Student: The target is a LuxR C-terminal-related transcriptional regulator from Enterobacteriaceae.

Target sequence: MDIHFKAQSPEAVTLAVWPDNNPLFTDSLAHLITEINVINRVEDFLFVNFCIDNFIYFIHDEWLEKLNKSGLRGVLVIDRFMHSLANYWREKQQDIILLSVGDRDLTSFVSALNSLSYGQSRVLEDVMPITEKEIFVLRKRLSGMSVRNIALTLNCSVKSIYYCQYSLLKKLRRSSRIGEIYIHHSHVHET

The starting design is a 63-residue minibinder: MNEEEIKMKILKIIWLLQIASSELTKEEREEARKEGKKVIKRARETGKSEELKKLIKNLEKLI

The two are predicted to dock like this:
């Protein structure tokens, strides 16, 4: 996969954003930064659209390796579904900056943007990170490996793998799982 | 509502709609679009600054 970092905003500040698959995200973020004028040295950052729709880009470490080669400091803009995965990566690389949009509070988001100039880095305190076992299971299931073969590989019970998948579902906030291969946005079912 | 309050309301709606597919339900997106249309109408009646006109144009792209 070839990762390209692009600045995209002809009418506002030049902003490095990745992936470049959502121009509305890029335009909105650039506009917000321009209008509220809150960030010194915005060119030092790569803004990463760390949302559930981009989930597949963030299950392996290639994106992070490319970020590190860029020389830019990563700012992850995180939806509520991706908090646990963001915390997993933050544990691996502590200089990544986490900005959540999950509380839908623009004032808090602007305040967090103001803090970028101070190099602040935050853990999403109320959300348990995905564990190493969980990310291993996720990667193998997405590659098509059966639950039985994963259990054999890890020398554990099939029941243990099902518990791991259940934990992943909860940490990804009950995204629907059809066929255990893909994580989708889904309705939250009430009882 | 003064012009600065209108600008901030427009900015909030733009921000919500840009994350809409991952944060908002279908119903919440439609509510935000309806509110955006109301705010544009009020903004045109209230303020005339070039900054406000740019914000209106940007919101119109989303609704």
């Amino acid at each position: 996969m070839d990762i390209h970092f692009k600045a995209q905003s002809p009418e506002a500040v030049t902003l490095a954003v990745w992936p470049d698959n959502n121009p509305l995200f890029t335009d909105s973020l650039a506009h917000l930064i321009t209008e509220i004028n809150v960030i010194n040295r915005v060119e030092d950052f790569l803004f990463v659209n760390f949302c559930i729709d981009n989930f597949i880009y963030f299950i392996h470490d290639e994106w992070l390796e490319k970020l590190n080669k860029s020389g830019l400091r990563g700012v992850l803009v995180i939806d509520r579904f991706m908090h646990s995965l963001a915390n997993y990566w933050r544990e691996k690389q502590q200089d990544i900056i986490l900005l959540s949009v999950g509380d839908r509070d623009l004032t808090s988001f602007v305040s967090a943007l103001n803090s970028l100039s101070y190099g602040q880095s935050r853990v999403l305190e109320d959300v348990m990170p995905i564990t190493e076992k969980e990310i291993f299971v996720l990667r193998k299931r997405l590659s098509g490996m059966s639950v039985r073969n994963i259990a054999l590989t890890l020398n554990c019970s099939v029941k243990s793998i099902y518990y791991c998948q259940y934990s992943l579902l909860k940490k990804l906030r009950r995204s629907s799982r059809i066929g255990e291969i893909y994580i989708h946005h889904s309705h939250v079912h009430e009882t | 509502m003064n012009e600065e309050e209108i600008k901030m309301k427009i900015l909030k709606i733009i921000w919500l709609l840009q994350i809409a597919s991952s944060e908002l339900t279908k119903e919440e997106r439609e509510e935000a679009r309806k509110e955006g249309k109301k705010v544009i109408k009020r903004a045109r009646e209230t303020g005339k600054s070039e900054e406000l006109k740019k914000l209106i144009k940007n919101l119109e792209k989303l609704i």

Where does it sit?

Tutor: Mainly its first helix lies against the target's helical stretch from L24 to E35, the loops around D79 and V101 to D105, and nearby L106 and F109. All structures and outcomes here are computed, not measured.

Student: Binder I14 grazes target S28, and binder W15 rests on target V101, R104, D105, L106 and F109. How do I14Y and W15Y alter recognition?

Tutor: Predicted recognition improves greatly, making this the working design. Y14 lies against target S28 and H31. Y15 keeps the tryptophan's neighbours and hydrogen-bonds to the backbone of target V101, R104 and D105. Both added coverage and polar anchoring may help.

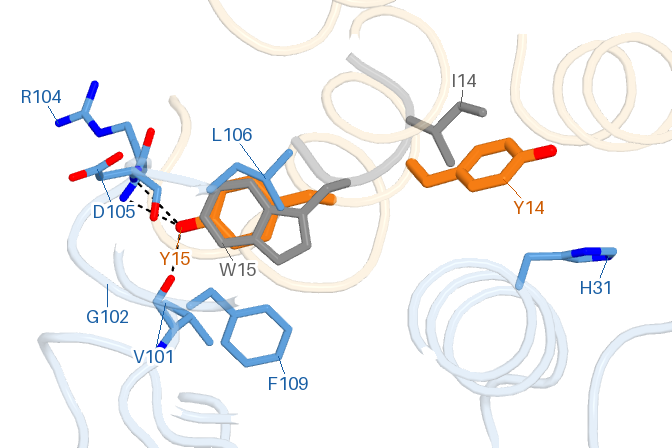
I14Y and W15Y near target H31, V101, R104 and D105, with old side chains gray, new ones orange and target residues blue. Here and below, any dashes link polar atoms that lie close in one sampled model; the text counts only contacts that most of the models share.

Student: Binder I19 nestles among target F25, L29, V101 and F109, and binder L62 touches target L24. Gain, loss or no change from I19Y with L62M?

Tutor: A large predicted loss. No reliable placement emerges, so new contacts cannot be read. Tyrosine may be too bulky and polar for that hydrophobic pocket, though L62M could contribute.

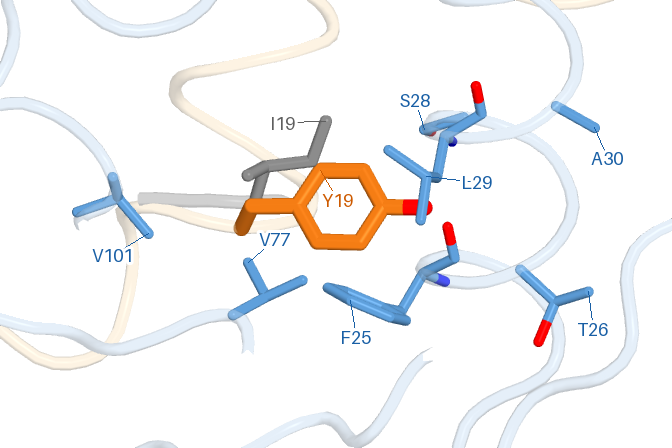
I19Y, laid onto the earlier design's pose, near target F25, L29 and V101.

Student: Binder S22 hydrogen-bonds to target D79. I claim S22P makes a better binder. Agree or disagree?

Tutor: Disagree; it is predicted to bind far worse, again without a dependable pose. Proline has neither serine's hydroxyl nor a backbone NH, so it probably sacrifices that bond and may distort the helix.

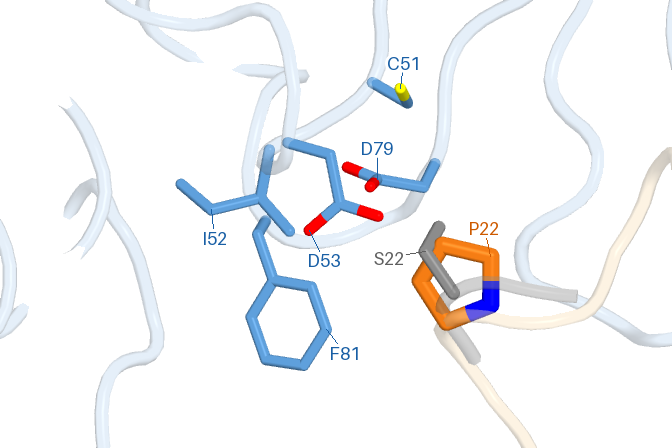
S22P near target I52, D79 and F81.

Student: Binder L17 has no lasting target contact, while N58, on the binder's third helix, touches target H31. With L17M and N58F, would it hold on more firmly?

Tutor: Yes, much more firmly in the prediction, and this becomes the working design. F58 spreads across target L24, D27, S28 and H31, while M17 still makes no steady contact. The ring's broad coverage is the likelier cause, though neither change is tried alone.

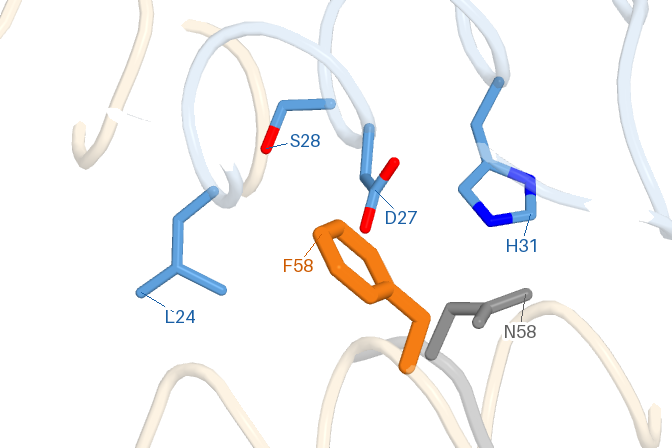
N58F near target L24, D27, S28 and H31.

Student: Binder L11 leans on target E35, and binder K12 just brushes target L106. True or false: L11H with K12Y would cost some binding.

Tutor: True, much predicted binding is lost. H11 reaches target H31, L32 and E35, and Y12 meets target L106, but binder K7 loses its salt bridge to target E35. That loss, or a poor fit for the rings, may outweigh the added contact.

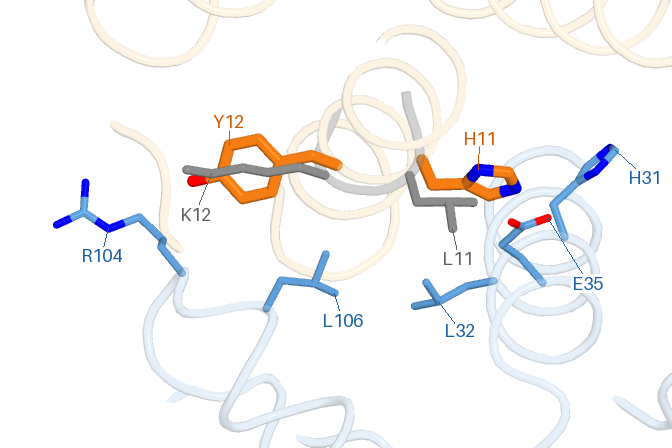
L11H and K12Y near target H31, L32, E35 and L106.

Student: Binder L11 again starts against target E35, and binder L16 skims target R104. Any binding benefit from L11F with L16S?

Tutor: None. The pair is a large predicted liability. F11 touches target H31, L32 and E35, S16 has no stable contact, and binder K7 and L55 slip off target E35. The ring may displace its neighbours, and serine may weaken the helix.

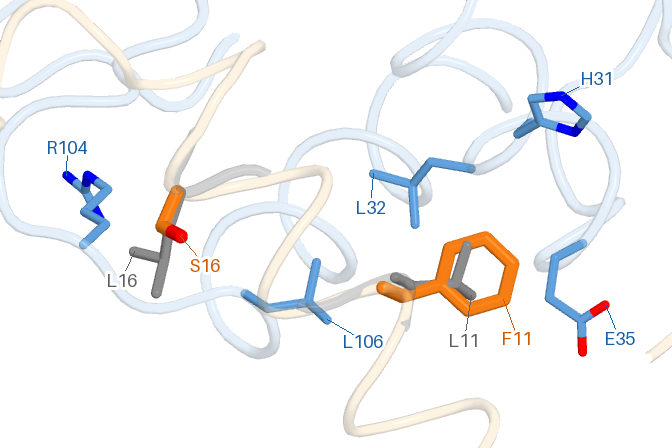
L11F and L16S near target H31, L32, E35 and R104.

Student: Binder I19 now touches target F25, S28 and L29, while binder S22 bonds to target D79 and adjoins F81. How do I19L and S22P affect recognition?

Tutor: Predicted recognition worsens. L19 adds target L32 and F109, and P22 sits against target I52 and D79, but the serine's hydrogen bond disappears, as does binder E23's salt bridge to target R80. Proline is the likely culprit, since it also hurts alone.

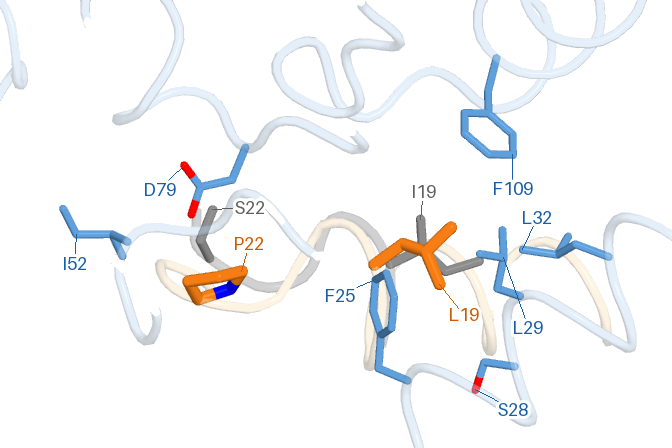
I19L and S22P near target F25, L29, I52 and D79.

Student: Binder M8 hardly reaches target L106. Gain, loss or no change from M8L?

Tutor: A predicted gain, carried into the working design. L8 meets M1, I3 and F5 at the target's N-terminus, and binder E4, K7 and L11 also pick up target F5. Leucine seems to offer that loop a compact hydrophobic surface to settle on.

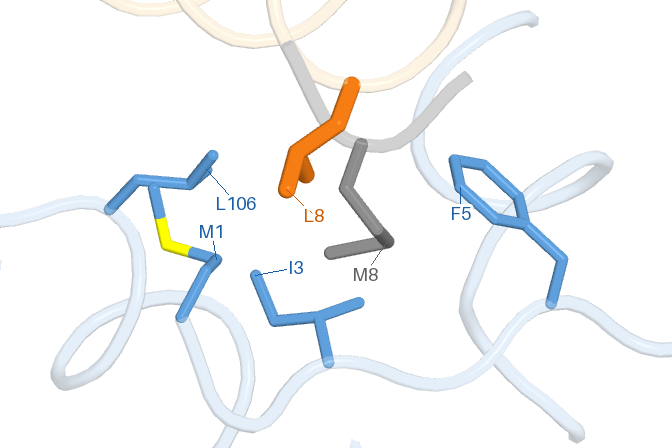
M8L near target M1, I3, F5 and L106.

Student: Binder Y15 bonds to the backbone of target V101, R104 and D105, and binder K54 grazes target E11. Suppose I claim Y15W with K54M binds better?

Tutor: I disagree; predicted binding is far worse. The binder takes a different pose, with W15 against target S28, L32, L106 and F109, and M54 on target P23. Tryptophan lacks tyrosine's hydroxyl, and losing the backbone bonds may free the helix to move, though K54M could matter too.

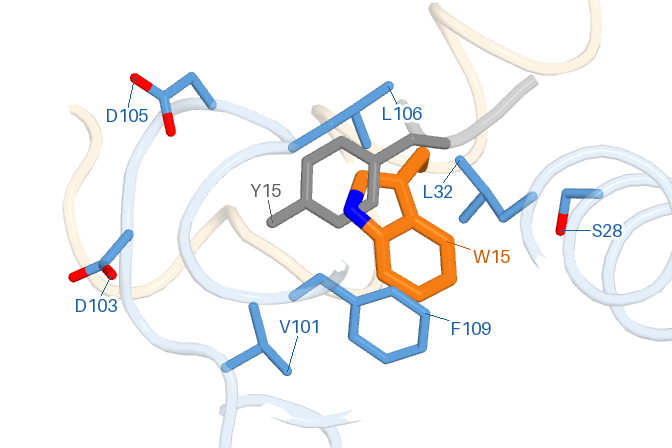
Y15W near target S28, L32, L106 and F109.

Student: Binder F58 covers target L24, D27, S28 and H31, and binder L62 also touches target L24. Would F58Y with L62E give a firmer hold?

Tutor: No, the modelled hold is much weaker. Y58 hydrogen-bonds to target S9 and H31 but leaves the other three residues, while E62 puts a charge against target L24. Trading nonpolar cover for polar groups probably suits this patch poorly.

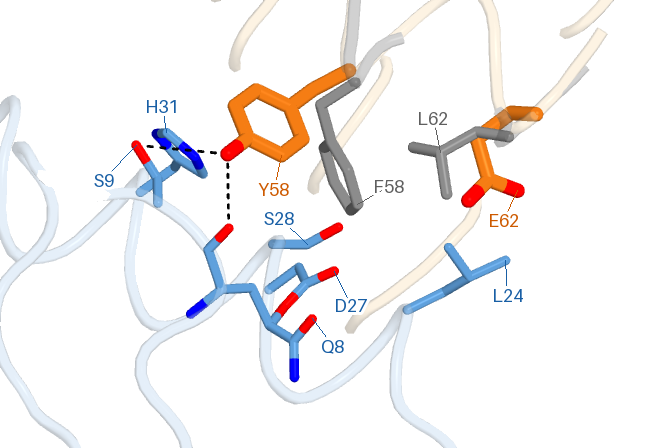
F58Y and L62E near target S9, L24, D27 and H31.

Student: Binder K7 touches target F5, and binder L11 now fits among target F5, L32, E35 and I36. True or false: K7L with L11Y would cost binding.

Tutor: True, the predicted cost is large. L7 makes no steady contact. Y11 hydrogen-bonds to target E35 and touches H31 and L32, but gives up F5 and I36. All three rings tried here turn toward target H31 and fare badly, suggesting leucine fits better, although each comes with a second change.

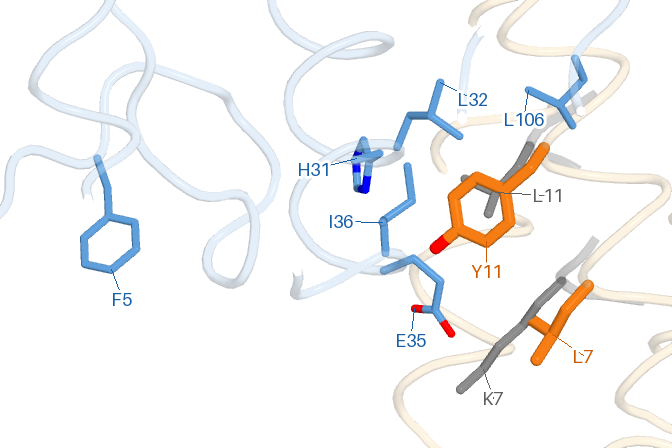
K7L and L11Y near target F5, H31, L32, E35 and I36.

Student: Binder Q18 hydrogen-bonds to target N22 and lies against target L24 and S28. Binder A32 has no regular target contact. Any benefit from Q18L with A32I?

Tutor: None; it is a large predicted liability. The pose shifts, placing L18 among target F25, S28, L29, L32 and F109, and several contacts with the target's N-terminus vanish. I32 stays off the interface. Leucine seems drawn toward the hydrophobic pocket, but that need not explain the loss.

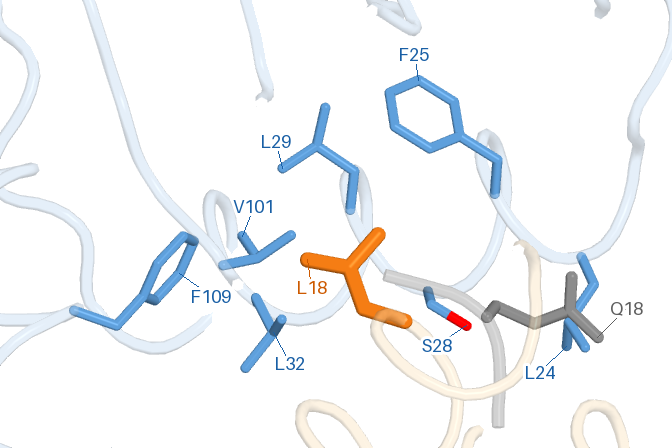
Q18L, in the design with A32I, near target F25, L29, L32 and F109.

Student: Binder K26 has no steady target contact either. With Q18 starting on target N22, L24 and S28, what do Q18L and K26E do to recognition?

Tutor: Predicted recognition worsens greatly. The binder shifts again, with L18 against target F25, L29, L32, V101 and F109, and the same N-terminal contacts go. E26 gains no partner, so the contacts cannot apportion the blame.

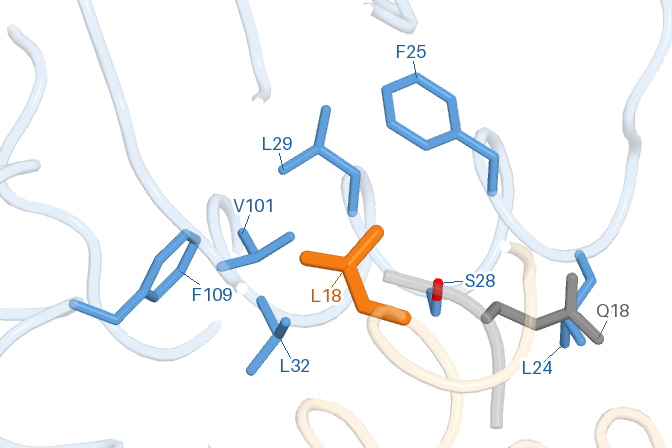
Q18L, in the design with K26E, near target F25, L29, V101 and F109.

Student: Binder K9 also lacks a lasting contact. Gain, loss or no change from K9L with Q18L, which again replaces the glutamine bonded to target N22?

Tutor: Essentially no change in predicted binding, so the working design stays. L9 remains off the interface, while L18 meets target F25, S28, L29, L32 and F109 in a shifted pose. New hydrophobic contact may offset what is lost. Q18L is therefore not always costly, and the contacts don't explain why its companions give such different results.

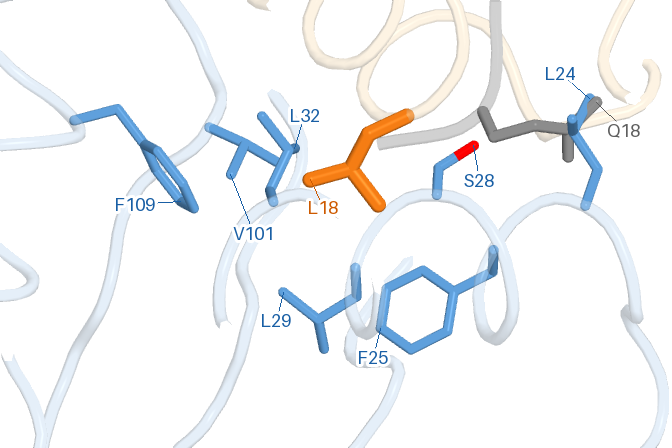
Q18L, in the design with K9L, near target F25, S28, L29 and L32.

Student: Binder Y14 rests on target S28 and H31, and binder I19 on target F25, L29 and F109. My claim is that Y14H with I19M binds better. Agree?

Tutor: Disagree; it is expected to bind far worse. H14 keeps only target S28. M19 retains the isoleucine's partners and adds target S28, but binder L11 loses target L32 and E35. The smaller ring probably covers too little, and flexible methionine may fill the pocket less snugly.

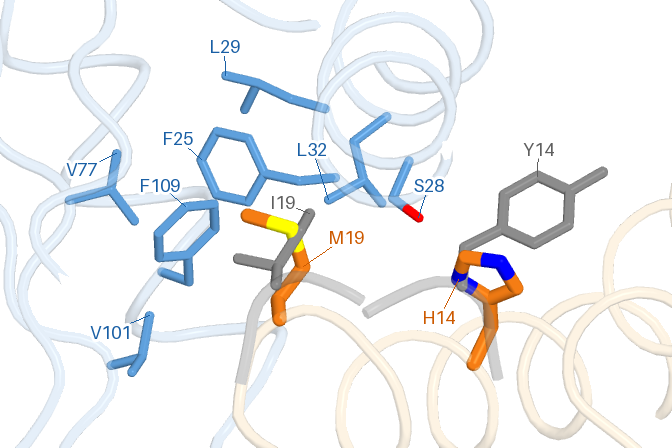
Y14H and I19M near target F25, S28, L29 and F109.

Student: Which design is best overall?

Tutor: The one carrying M8L, I14Y, W15Y, L17M and N58F. It has a confidently modelled interface and is predicted to bind far better than the start.

Its sequence is: MNEEEIKLKILKIYYLMQIASSELTKEEREEARKEGKKVIKRARETGKSEELKKLIKFLEKLI

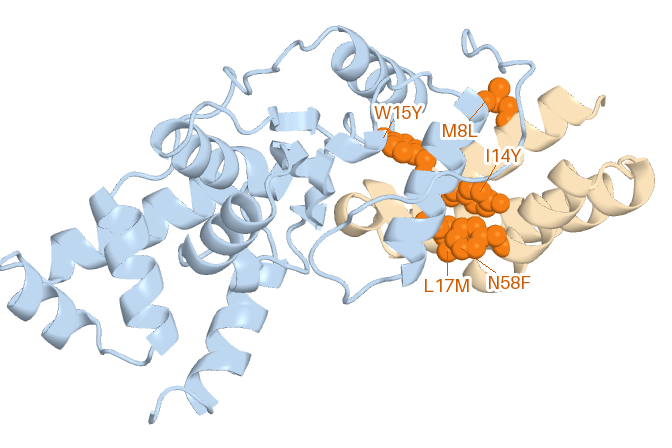
The whole final complex, with the target pale blue, the binder pale orange and side chains that differ from the start as orange spheres.

Student: So what does this target want from a binder?

Tutor: The predictions favor leucines at binder positions 8 and 11, gathering the target's N-terminus and covering its L32 and I36, and isoleucine at 19, against target F25, L29 and F109. They favor tyrosine at 15, bonding to the backbone of the target's V101 to D105 loop, with Y14 and F58 covering the target helix around S28 and H31, and L62 on target L24.

Polar partners complete the modelled interface: binder Q18 with target N22, binder S22 with target D79, and binder E23 and E28 with target R80 and R104, respectively.

The predictions argue most directly against proline at binder position 22. From paired changes, they also disfavor rings at 11 or 19, a return to tryptophan at 15, and polar replacements at 58 and 62, while leucine at 18 shifts the pose without a gain. Extra contacts alone are a poor guide, since several designs add them locally while loosening others nearby.